A binder for this site on ribosome-binding factor A from Bacteroidota has to handle two kinds of chemistry at once. Exposed methionine, phenylalanine and leucine side chains make a greasy surface across strands and a loop, while acidic residues close by need either water or polar partners. How does a nanobody cover the first without stranding the second?

The target sequence is: MYTKRQNKVSRMLQKEMALIFQSSGLSIRKEIMITVSLVRVSPDLSIAKVYLSIFAVGLEPLSSAAMEIKETALKEVNRHTIELRKKLAARVRNQLKAVPQIKFFLDDSIDYDENIENLINLK

The starting nanobody is: EVQLVESGGGLVQPGRSLTLSCAASGFTVSDYLMGWYRQAPGKQRELVAAILGGQIYYADSVKGRFTISRDNAKNSIYLQMNSLRPEDTALYYCAAYRTFGGIKEYWGQGTQVTVSS

Predicted starting complex, target first:
Amino acid sequence: MYTKRQNKVSRMLQKEMALIFQSSGLSIRKEIMITVSLVRVSPDLSIAKVYLSIFAVGLEPLSSAAMEIKETALKEVNRHTIELRKKLAARVRNQLKAVPQIKFFLDDSIDYDENIENLINLK
Amino acid sequence: EVQLVESGGGLVQPGRSLTLSCAASGFTVSDYLMGWYRQAPGKQRELVAAILGGQIYYADSVKGRFTISRDNAKNSIYLQMNSLRPEDTALYYCAAYRTFGGIKEYWGQGTQVTVSS
Repeated sequence: MYTKRQNKVSRMLQKEMALIFQSSGLSIRKEIMITVSLVRVSPDLSIAKVYLSIFAVGLEPLSSAAMEIKETALKEVNRHTIELRKKLAARVRNQLKAVPQIKFFLDDSIDYDENIENLINLK
Repeated sequence: EVQLVESGGGLVQPGRSLTLSCAASGFTVSDYLMGWYRQAPGKQRELVAAILGGQIYYADSVKGRFTISRDNAKNSIYLQMNSLRPEDTALYYCAAYRTFGGIKEYWGQGTQVTVSS
């Protein structure tokens, strides 16, 4: 169950992170596309889980080679968390006093987390 | 029912232009990686261009000649093909791919482009 504040912040962070990936000079291969599928912030807004869609567009999307590149790309994104958080902070400083700590995940892991949240919400 | 319907193919002379259209139903194109693929006789299918959000990819063989675009209001993507060459002759497919909420992959039936004198 998410508050109106959590939902608003999550949507803002999703938009701003997507713009960072779209316009960024991150040293990710030209055959990689990254977008933000979902952001979930903690109730106290201290942590944000950022779920990414990563595509190796020069390869067949479901091939083992594409999956391996996707996992490698996620590792590279997580290695740049400090830089990405600084860019996010610059974009949202008029809306947030403190930017959450950021953790990046593949969006295919969200099915497991989403199922847990759905079970909680069914009560 | 999910459908991707390509149109705009045809026979054209080298150096001319064509615009391919792909109308999608049953899903929202802005939620997917949308792409144009082509397959020439006896060759493997290859990605020509793709669009995801504001990100665009082109194969090296078509850069500067082809432009992919998306119209969210019409739930469609397009491929503007300029300066066509005989080697662009192929069956062109529209495809959609998404991983969020489970892997989804959809293909159209294809539209033929033939570049010949």

All structures and binding effects here come from a prediction model, not from laboratory measurements. Residues are numbered sequentially along each chain, without an antibody numbering scheme.

At the start, the binder's Leu33 and Leu52 meet target Phe55, while Thr99 and Phe100, in its CDR3 loop, hydrogen-bond to target Asp107. This design is the first running best.

## Trial 1: Position 101

The mutation p.Gly101Arg replaces a CDR3 glycine that has no consistent contact with the target. The binder bearing it is predicted to outperform the running best, so Arg101 is carried forward. The arginine finds no steady partner either, which leaves the gain unexplained by contacts.

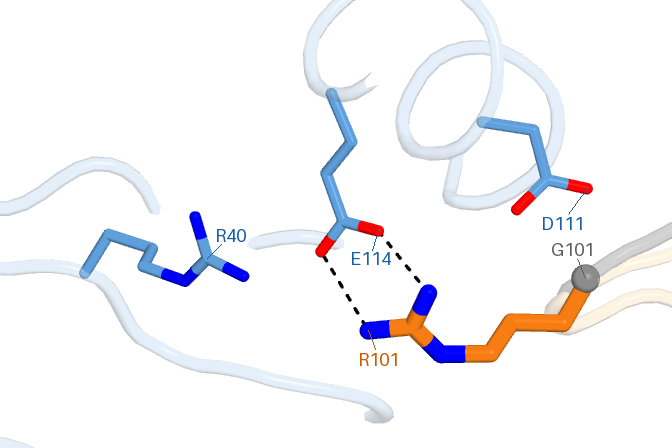
The p.Gly101Arg site, with the old residue gray, the new side chain orange, and target Arg40, Asp111 and Glu114 blue. Here and below, any dashes link polar atoms that lie close in one sampled model; some don't hold up in repeat predictions, and the text doesn't count them.

## Trial 2: Positions 52, 56 and 99

Next come p.Leu52Trp, p.Ile56Tyr and p.Thr99His. In the binder's CDR2, Leu52 rests against target Met33, Thr35 and Phe55, and Ile56 grazes Met33; Thr99 bonds to target Asp107. Per the model, the combination probably lowers affinity sharply. No reliable bound arrangement emerges. Three larger rings may crowd the interface, but none can be blamed individually.

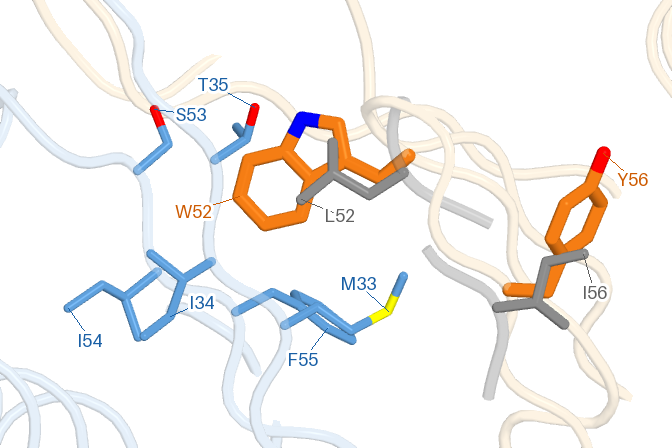
The mutations p.Leu52Trp and p.Ile56Tyr, with target Met33, Thr35 and Phe55.

## Trial 3: Positions 52, 98 and 105

This trial combines p.Leu52Ile, p.Arg98Ser and p.Glu105Asp. Besides Leu52 on its greasy patch, it changes binder Arg98, which brushes target Phe55, and Glu105, which sits near the similarly charged target Glu60. The result is a far looser predicted binder than the running best. The model cannot place it with confidence, so contacts offer no explanation.

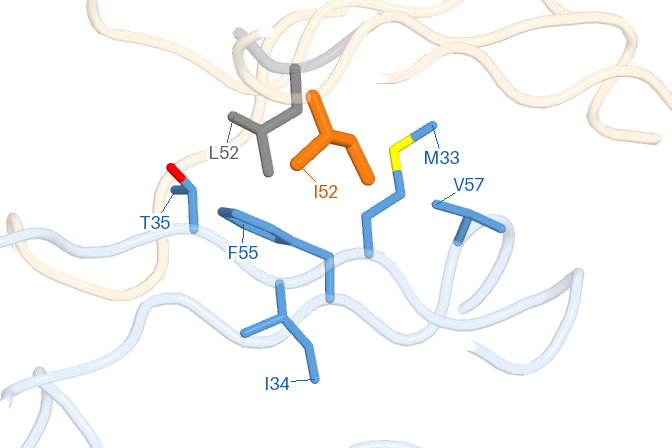
The mutation p.Leu52Ile, laid onto the earlier design's pose, with target Met33, Thr35 and Phe55.

## Trial 4: Positions 55 and 101

Here p.Gln55Val joins p.Arg101His. Binder Gln55 touches target Gln22 and hydrogen-bonds to the backbone of Ile34, while Arg101 has no regular partner. On this prediction, the pair would make binding much weaker, and the binder's placement is uncertain. Valine's side chain cannot hydrogen-bond, which may contribute, as may giving up the arginine.

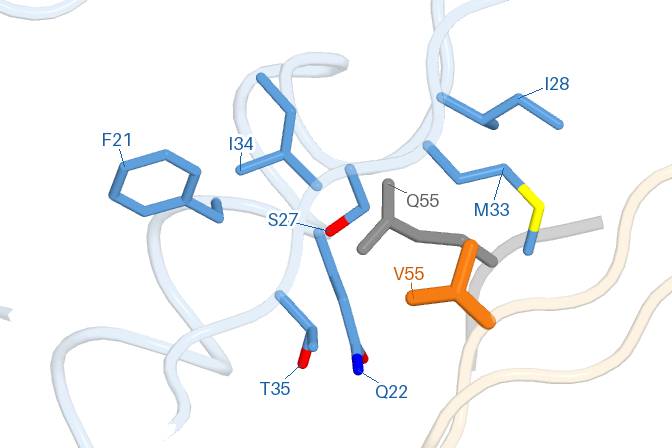
The mutation p.Gln55Val, with target Gln22, Met33 and Ile34.

## Trial 5: Positions 101 and 105

The mutation p.Arg101Gly reverts the unpartnered arginine, and p.Glu105Lys reverses the binder's charge beside target Glu60. In the model, this binder falls far short of the running best. Yet Lys105 forms a salt bridge with Glu60, and the Gly101 backbone bonds to target Tyr112. These contacts do not explain the loss, a reminder that an attractive charge pair does not guarantee a better design.

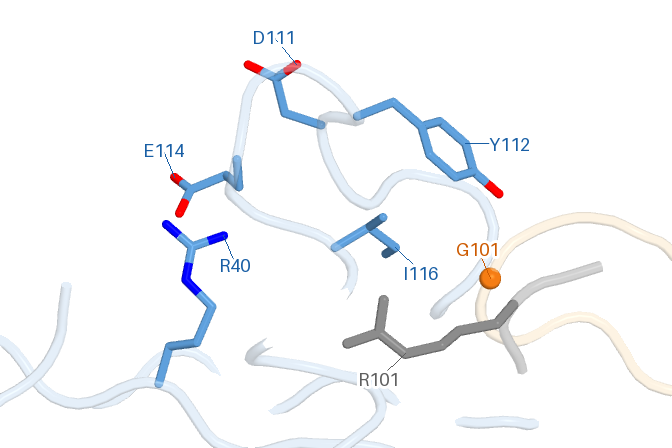
The mutation p.Arg101Gly, with target Arg40, Asp111, Tyr112 and Glu114.

## Trial 6: Positions 52 and 99

With p.Leu52Val and p.Thr99Asp, the binder changes both its cover over target Met33, Thr35 and Phe55 and its hydrogen-bond partner for Asp107. The model suggests that affinity drops steeply, and it settles on no dependable complex. Valine may be too short, and aspartate would plausibly repel Asp107.

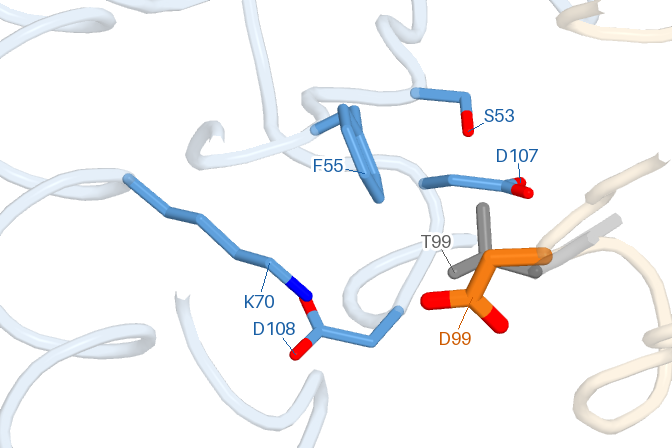
The mutation p.Thr99Asp, with target Phe55, Lys70, Asp107 and Asp108.

## Trial 7: Positions 55, 99 and 100

Under evaluation are p.Gln55Ser, p.Thr99Glu and p.Phe100Lys. Binder Gln55 and Thr99 bond to target Ile34 and Asp107 respectively, and Phe100 lies against target Ser37, Leu38 and Asp107. The variant is expected to bind much more loosely than the running best. Its position is unresolved, perhaps because several anchors change together.

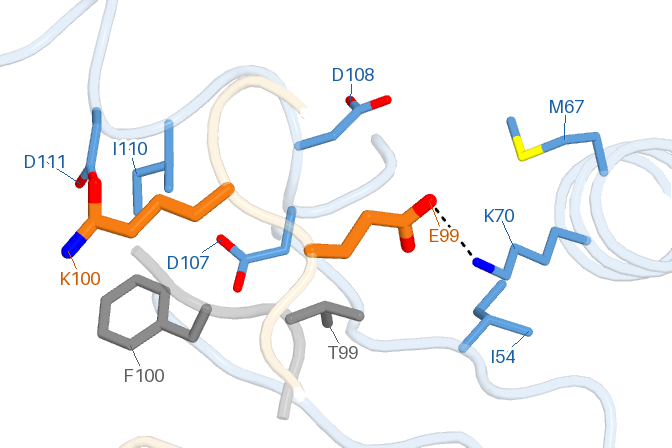
The mutations p.Thr99Glu and p.Phe100Lys, with target Lys70, Asp107, Asp108 and Asp111.

## Trial 8: Position 99

On its own, p.Thr99Asn exchanges the threonine bonded to target Asp107 for another neutral, polar residue. As predicted here, it would make binding far weaker, with no trustworthy placement. Since nothing else changes, polarity alone appears insufficient at this position. Threonine's short, branched shape probably holds its hydroxyl where an amide cannot substitute.

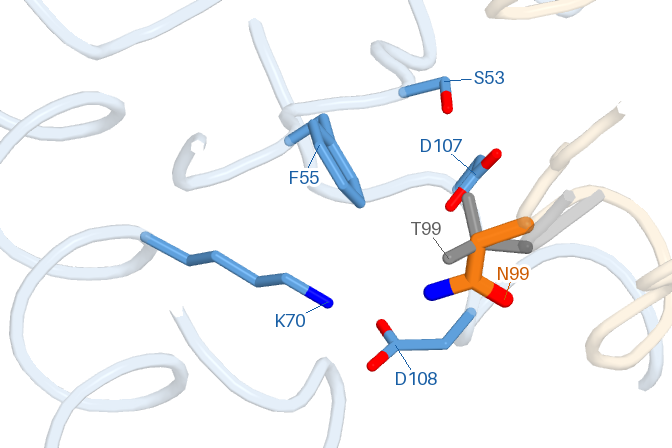
The mutation p.Thr99Asn, with target Ser53, Phe55, Asp107 and Asp108.

## Trial 9: Positions 100, 103 and 105

CDR3 receives p.Phe100Thr, p.Ile103Val and p.Glu105Gln. The outgoing phenylalanine covers target Ser37, Leu38 and Asp107, the isoleucine touches Leu62, and the glutamate neighbors Glu60. The binder bearing these mutations is predicted to underperform the running best. Its Thr100 bonds to Asp107, Val103 meets target Pro61 and Leu62, and Gln105 touches Pro61. Losing the aromatic ring may cost more than these contacts return.

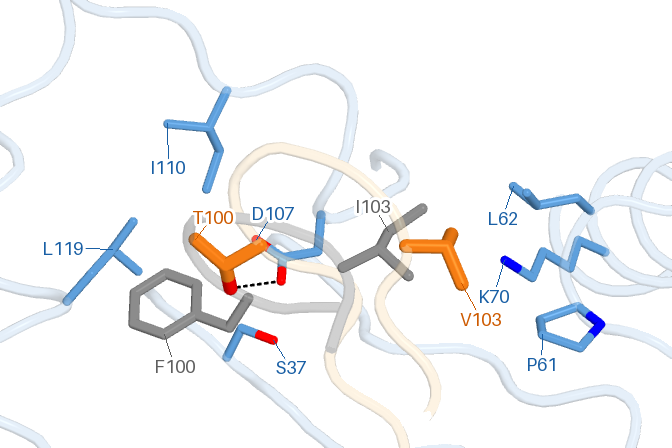
The mutations p.Phe100Thr and p.Ile103Val, with target Ser37, Pro61, Leu62 and Asp107.

## Trial 10: Positions 33 and 52

Two leucines become aromatic through p.Leu33Tyr and p.Leu52Phe. Binder Leu33, in CDR1, touches target Phe55 and Val57, and Leu52 touches Met33, Thr35 and Phe55. Per the model, the pair probably boosts affinity, and both join the running best.

Tyr33 now spans target Met33, Phe55 and Pro61, while Phe52 keeps leucine's partners and adds Ser53. Elsewhere, binder Tyr37 reaches target Glu60, binder Leu47 and Tyr57 reach Gly58, and binder Glu105 no longer sits close to Glu60. The broad rings seem to cover the greasy surface more fully, though the credit cannot be divided.

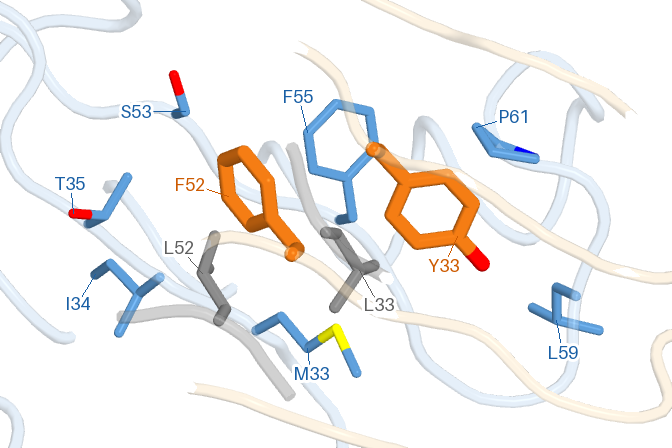
The mutations p.Leu52Phe and p.Leu33Tyr, with target Met33, Thr35, Ser53, Phe55 and Pro61.

## Trial 11: Position 103

Now p.Ile103His is evaluated, where the binder's isoleucine leans on target Leu62. The variant is modelled as about as tight a binder as the running best, so isoleucine stays. His103 keeps Leu62, reaches target Met67 and hydrogen-bonds to Asp108, while binder Tyr37 loses Glu60. That loss, or the cost of taking a polar ring out of water, may offset the additions.

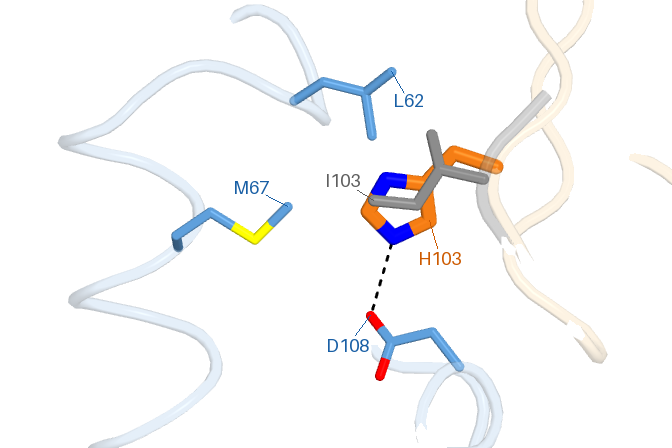
The mutation p.Ile103His, with target Leu62, Met67 and Asp108.

## Trial 12: Positions 50, 56 and 105

Each of p.Ala50Gly, p.Ile56Val and p.Glu105Asp removes one carbon. Binder Ala50 and Ile56 only skim target Met33, and Glu105 now rests on target Leu62. On this prediction, the trimming would weaken binding greatly. With no credible complex to inspect, the cause is unclear, although glycine could loosen the base of CDR2.

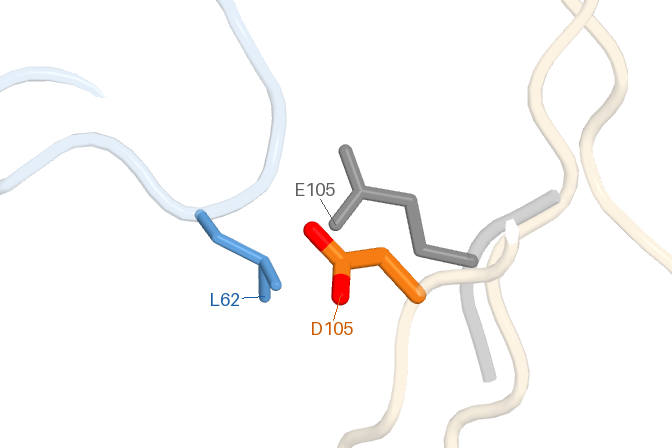
The mutation p.Glu105Asp, with target Leu62.

## Trial 13: Positions 33, 99 and 100

This trial brings p.Tyr33Leu, p.Thr99Asn and p.Phe100Arg. Binder Tyr33 covers target Met33, Phe55 and Pro61; Thr99 touches Phe55 and bonds to Asp107 and the Asp108 backbone; Phe100 meets Ser37, Leu38 and Asp107. The resulting binder is computed to trail the running best badly, and cannot be placed reliably. That fits the earlier result for asparagine alone, though the other mutations may add to it.

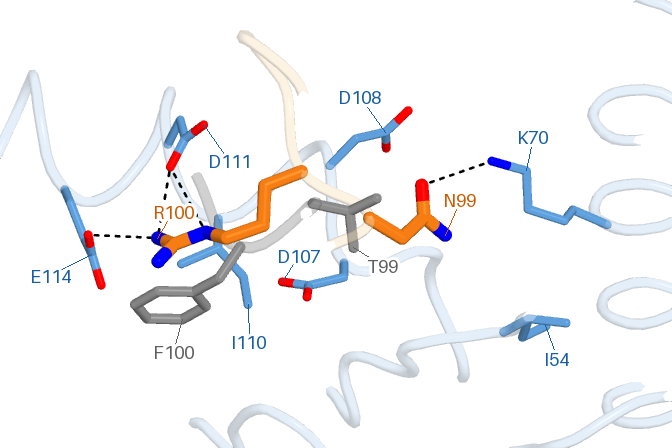
The mutations p.Phe100Arg and p.Thr99Asn, with target Asp107, Asp108, Asp111 and Glu114.

## Trial 14: Position 100

The single mutation p.Phe100Trp enlarges the binder's ring over target Ser37, Leu38 and Asp107. According to the model, it probably lowers affinity. Trp100 keeps those neighbors and adds Ile110, but backbone hydrogen bonds disappear, from binder residues 100 and 101 to target Asp107 and from Thr99 to Asp108. The bigger ring likely nudges CDR3 out of alignment.

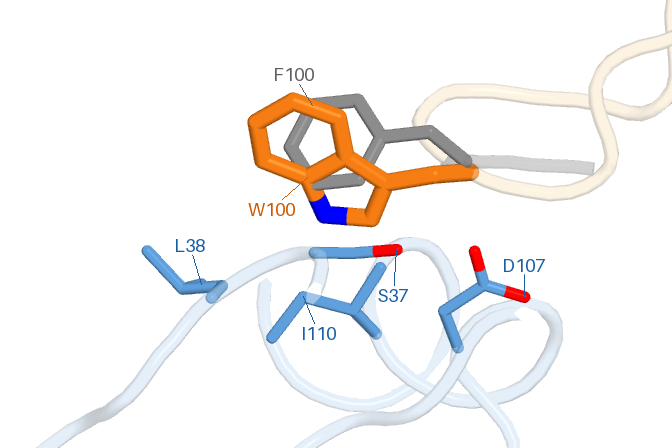
The mutation p.Phe100Trp, with target Ser37, Leu38, Asp107 and Ile110.

## Trial 15: Positions 50 and 57

In CDR2, p.Ala50Trp enlarges a residue that hardly reaches target Met33, and p.Tyr57Val shrinks one lying on target Val57 and Gly58. The outcome is a much looser predicted binder than the running best. Trp50 contacts target Met33, Phe55 and Val57, bonding to the latter's backbone, and the new valine keeps only target Val57. Despite new hydrogen bonds elsewhere, binder Tyr33 loses Pro61, and Phe52 loses Ser53 and Phe55. Tryptophan may be displacing well-seated neighbors, though the lost tyrosine could also matter.

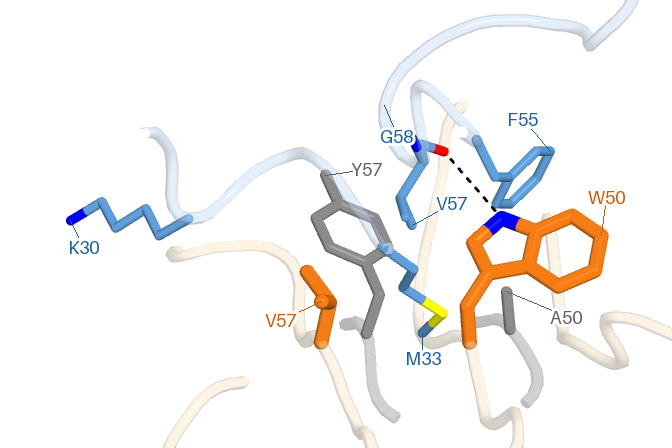
The mutations p.Tyr57Val and p.Ala50Trp, with target Met33, Phe55, Val57 and Gly58.

## Trial 16: Positions 31, 97 and 103

The mutations are p.Asp31Thr, p.Tyr97Ala and p.Ile103Leu. Binder Asp31 has no lasting contact, Tyr97 touches target Phe55, Pro61 and Leu62, and Ile103 touches Leu62. On this prediction, the set would make binding stronger, and all three are carried forward.

Thr31 still has no steady partner, Ala97 retains Phe55 and Pro61, and Leu103 extends from Leu62 to target Met67 and Asp108. Binder Tyr37 gains a hydrogen bond to the target's Leu59 backbone, although Tyr57 loses Gly58 and Glu105 again approaches Glu60. Removing the bulky tyrosine may let its neighbors settle closer, but no mutation is isolated.

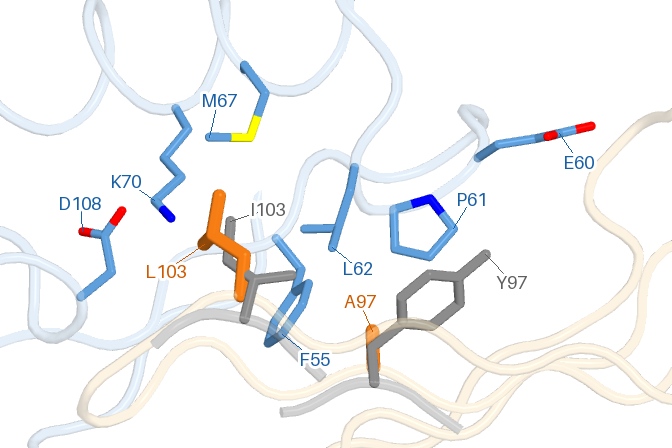
The mutations p.Tyr97Ala and p.Ile103Leu, with target Phe55, Pro61, Leu62, Met67 and Asp108.

## Trial 17: Positions 99, 100 and 103

Here p.Thr99Asn, p.Phe100Tyr and p.Leu103Ala come together. Binder Thr99 engages target Phe55, Asp107 and Asp108; Phe100 meets Ser37 and Asp107; Leu103 meets Leu62, Met67 and Asp108. This binder underperforms the running best in the model. Asn99 stays on Phe55 but bonds instead to target Ser53, Lys70 and the Ile54 backbone. Tyr100 keeps only Asp107, Ala103 keeps only Leu62, and binder Arg101 loses Asp107 and Ile110. The new bonds apparently cannot replace CDR3's hold on the acidic helix.

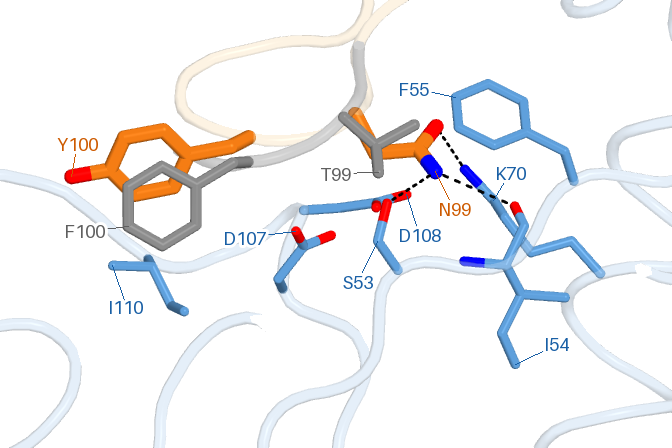
The mutations p.Thr99Asn and p.Phe100Tyr, with target Ser53, Ile54, Lys70 and Asp107.

## The resulting design

The overall best comes from trial 16 and is predicted to bind far better than the start. It carries p.Asp31Thr, p.Leu33Tyr, p.Leu52Phe, p.Tyr97Ala, p.Gly101Arg and p.Ile103Leu.

Its sequence is: EVQLVESGGGLVQPGRSLTLSCAASGFTVSTYYMGWYRQAPGKQRELVAAIFGGQIYYADSVKGRFTISRDNAKNSIYLQMNSLRPEDTALYYCAAARTFRGLKEYWGQGTQVTVSS

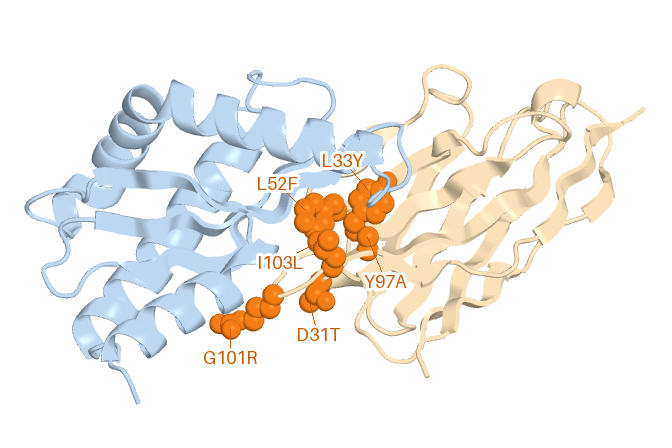
The whole final complex, with the target pale blue, the binder pale orange, and side chains that differ from the start as orange spheres.

On the greasy surface around target Met33 and Phe55, the predictions favor the binder's aromatic pair Tyr33 and Phe52, with Gln55 bonding to the neighboring backbone. Small Ala97 accompanies Leu103, which covers target Leu62 and Met67. Framework residues Tyr37, Arg45, Leu47 and Trp107 hold the target loop from Val57 to Glu60.

At the acidic helix, they favor binder Thr99 and Phe100, with backbone hydrogen bonds to target Asp107 and Asp108 intact. They also favor Arg101, which in the final model forms salt bridges with target Asp111 and Glu114.

The clearest things to avoid are asparagine at binder position 99 and tryptophan at 100, each unfavorable alone. Combined mutations also caution against acids at 99 and bulk at 50. Throughout, the predictions favor extra contact when it preserves the cover over target Phe55 and the alignment of CDR3.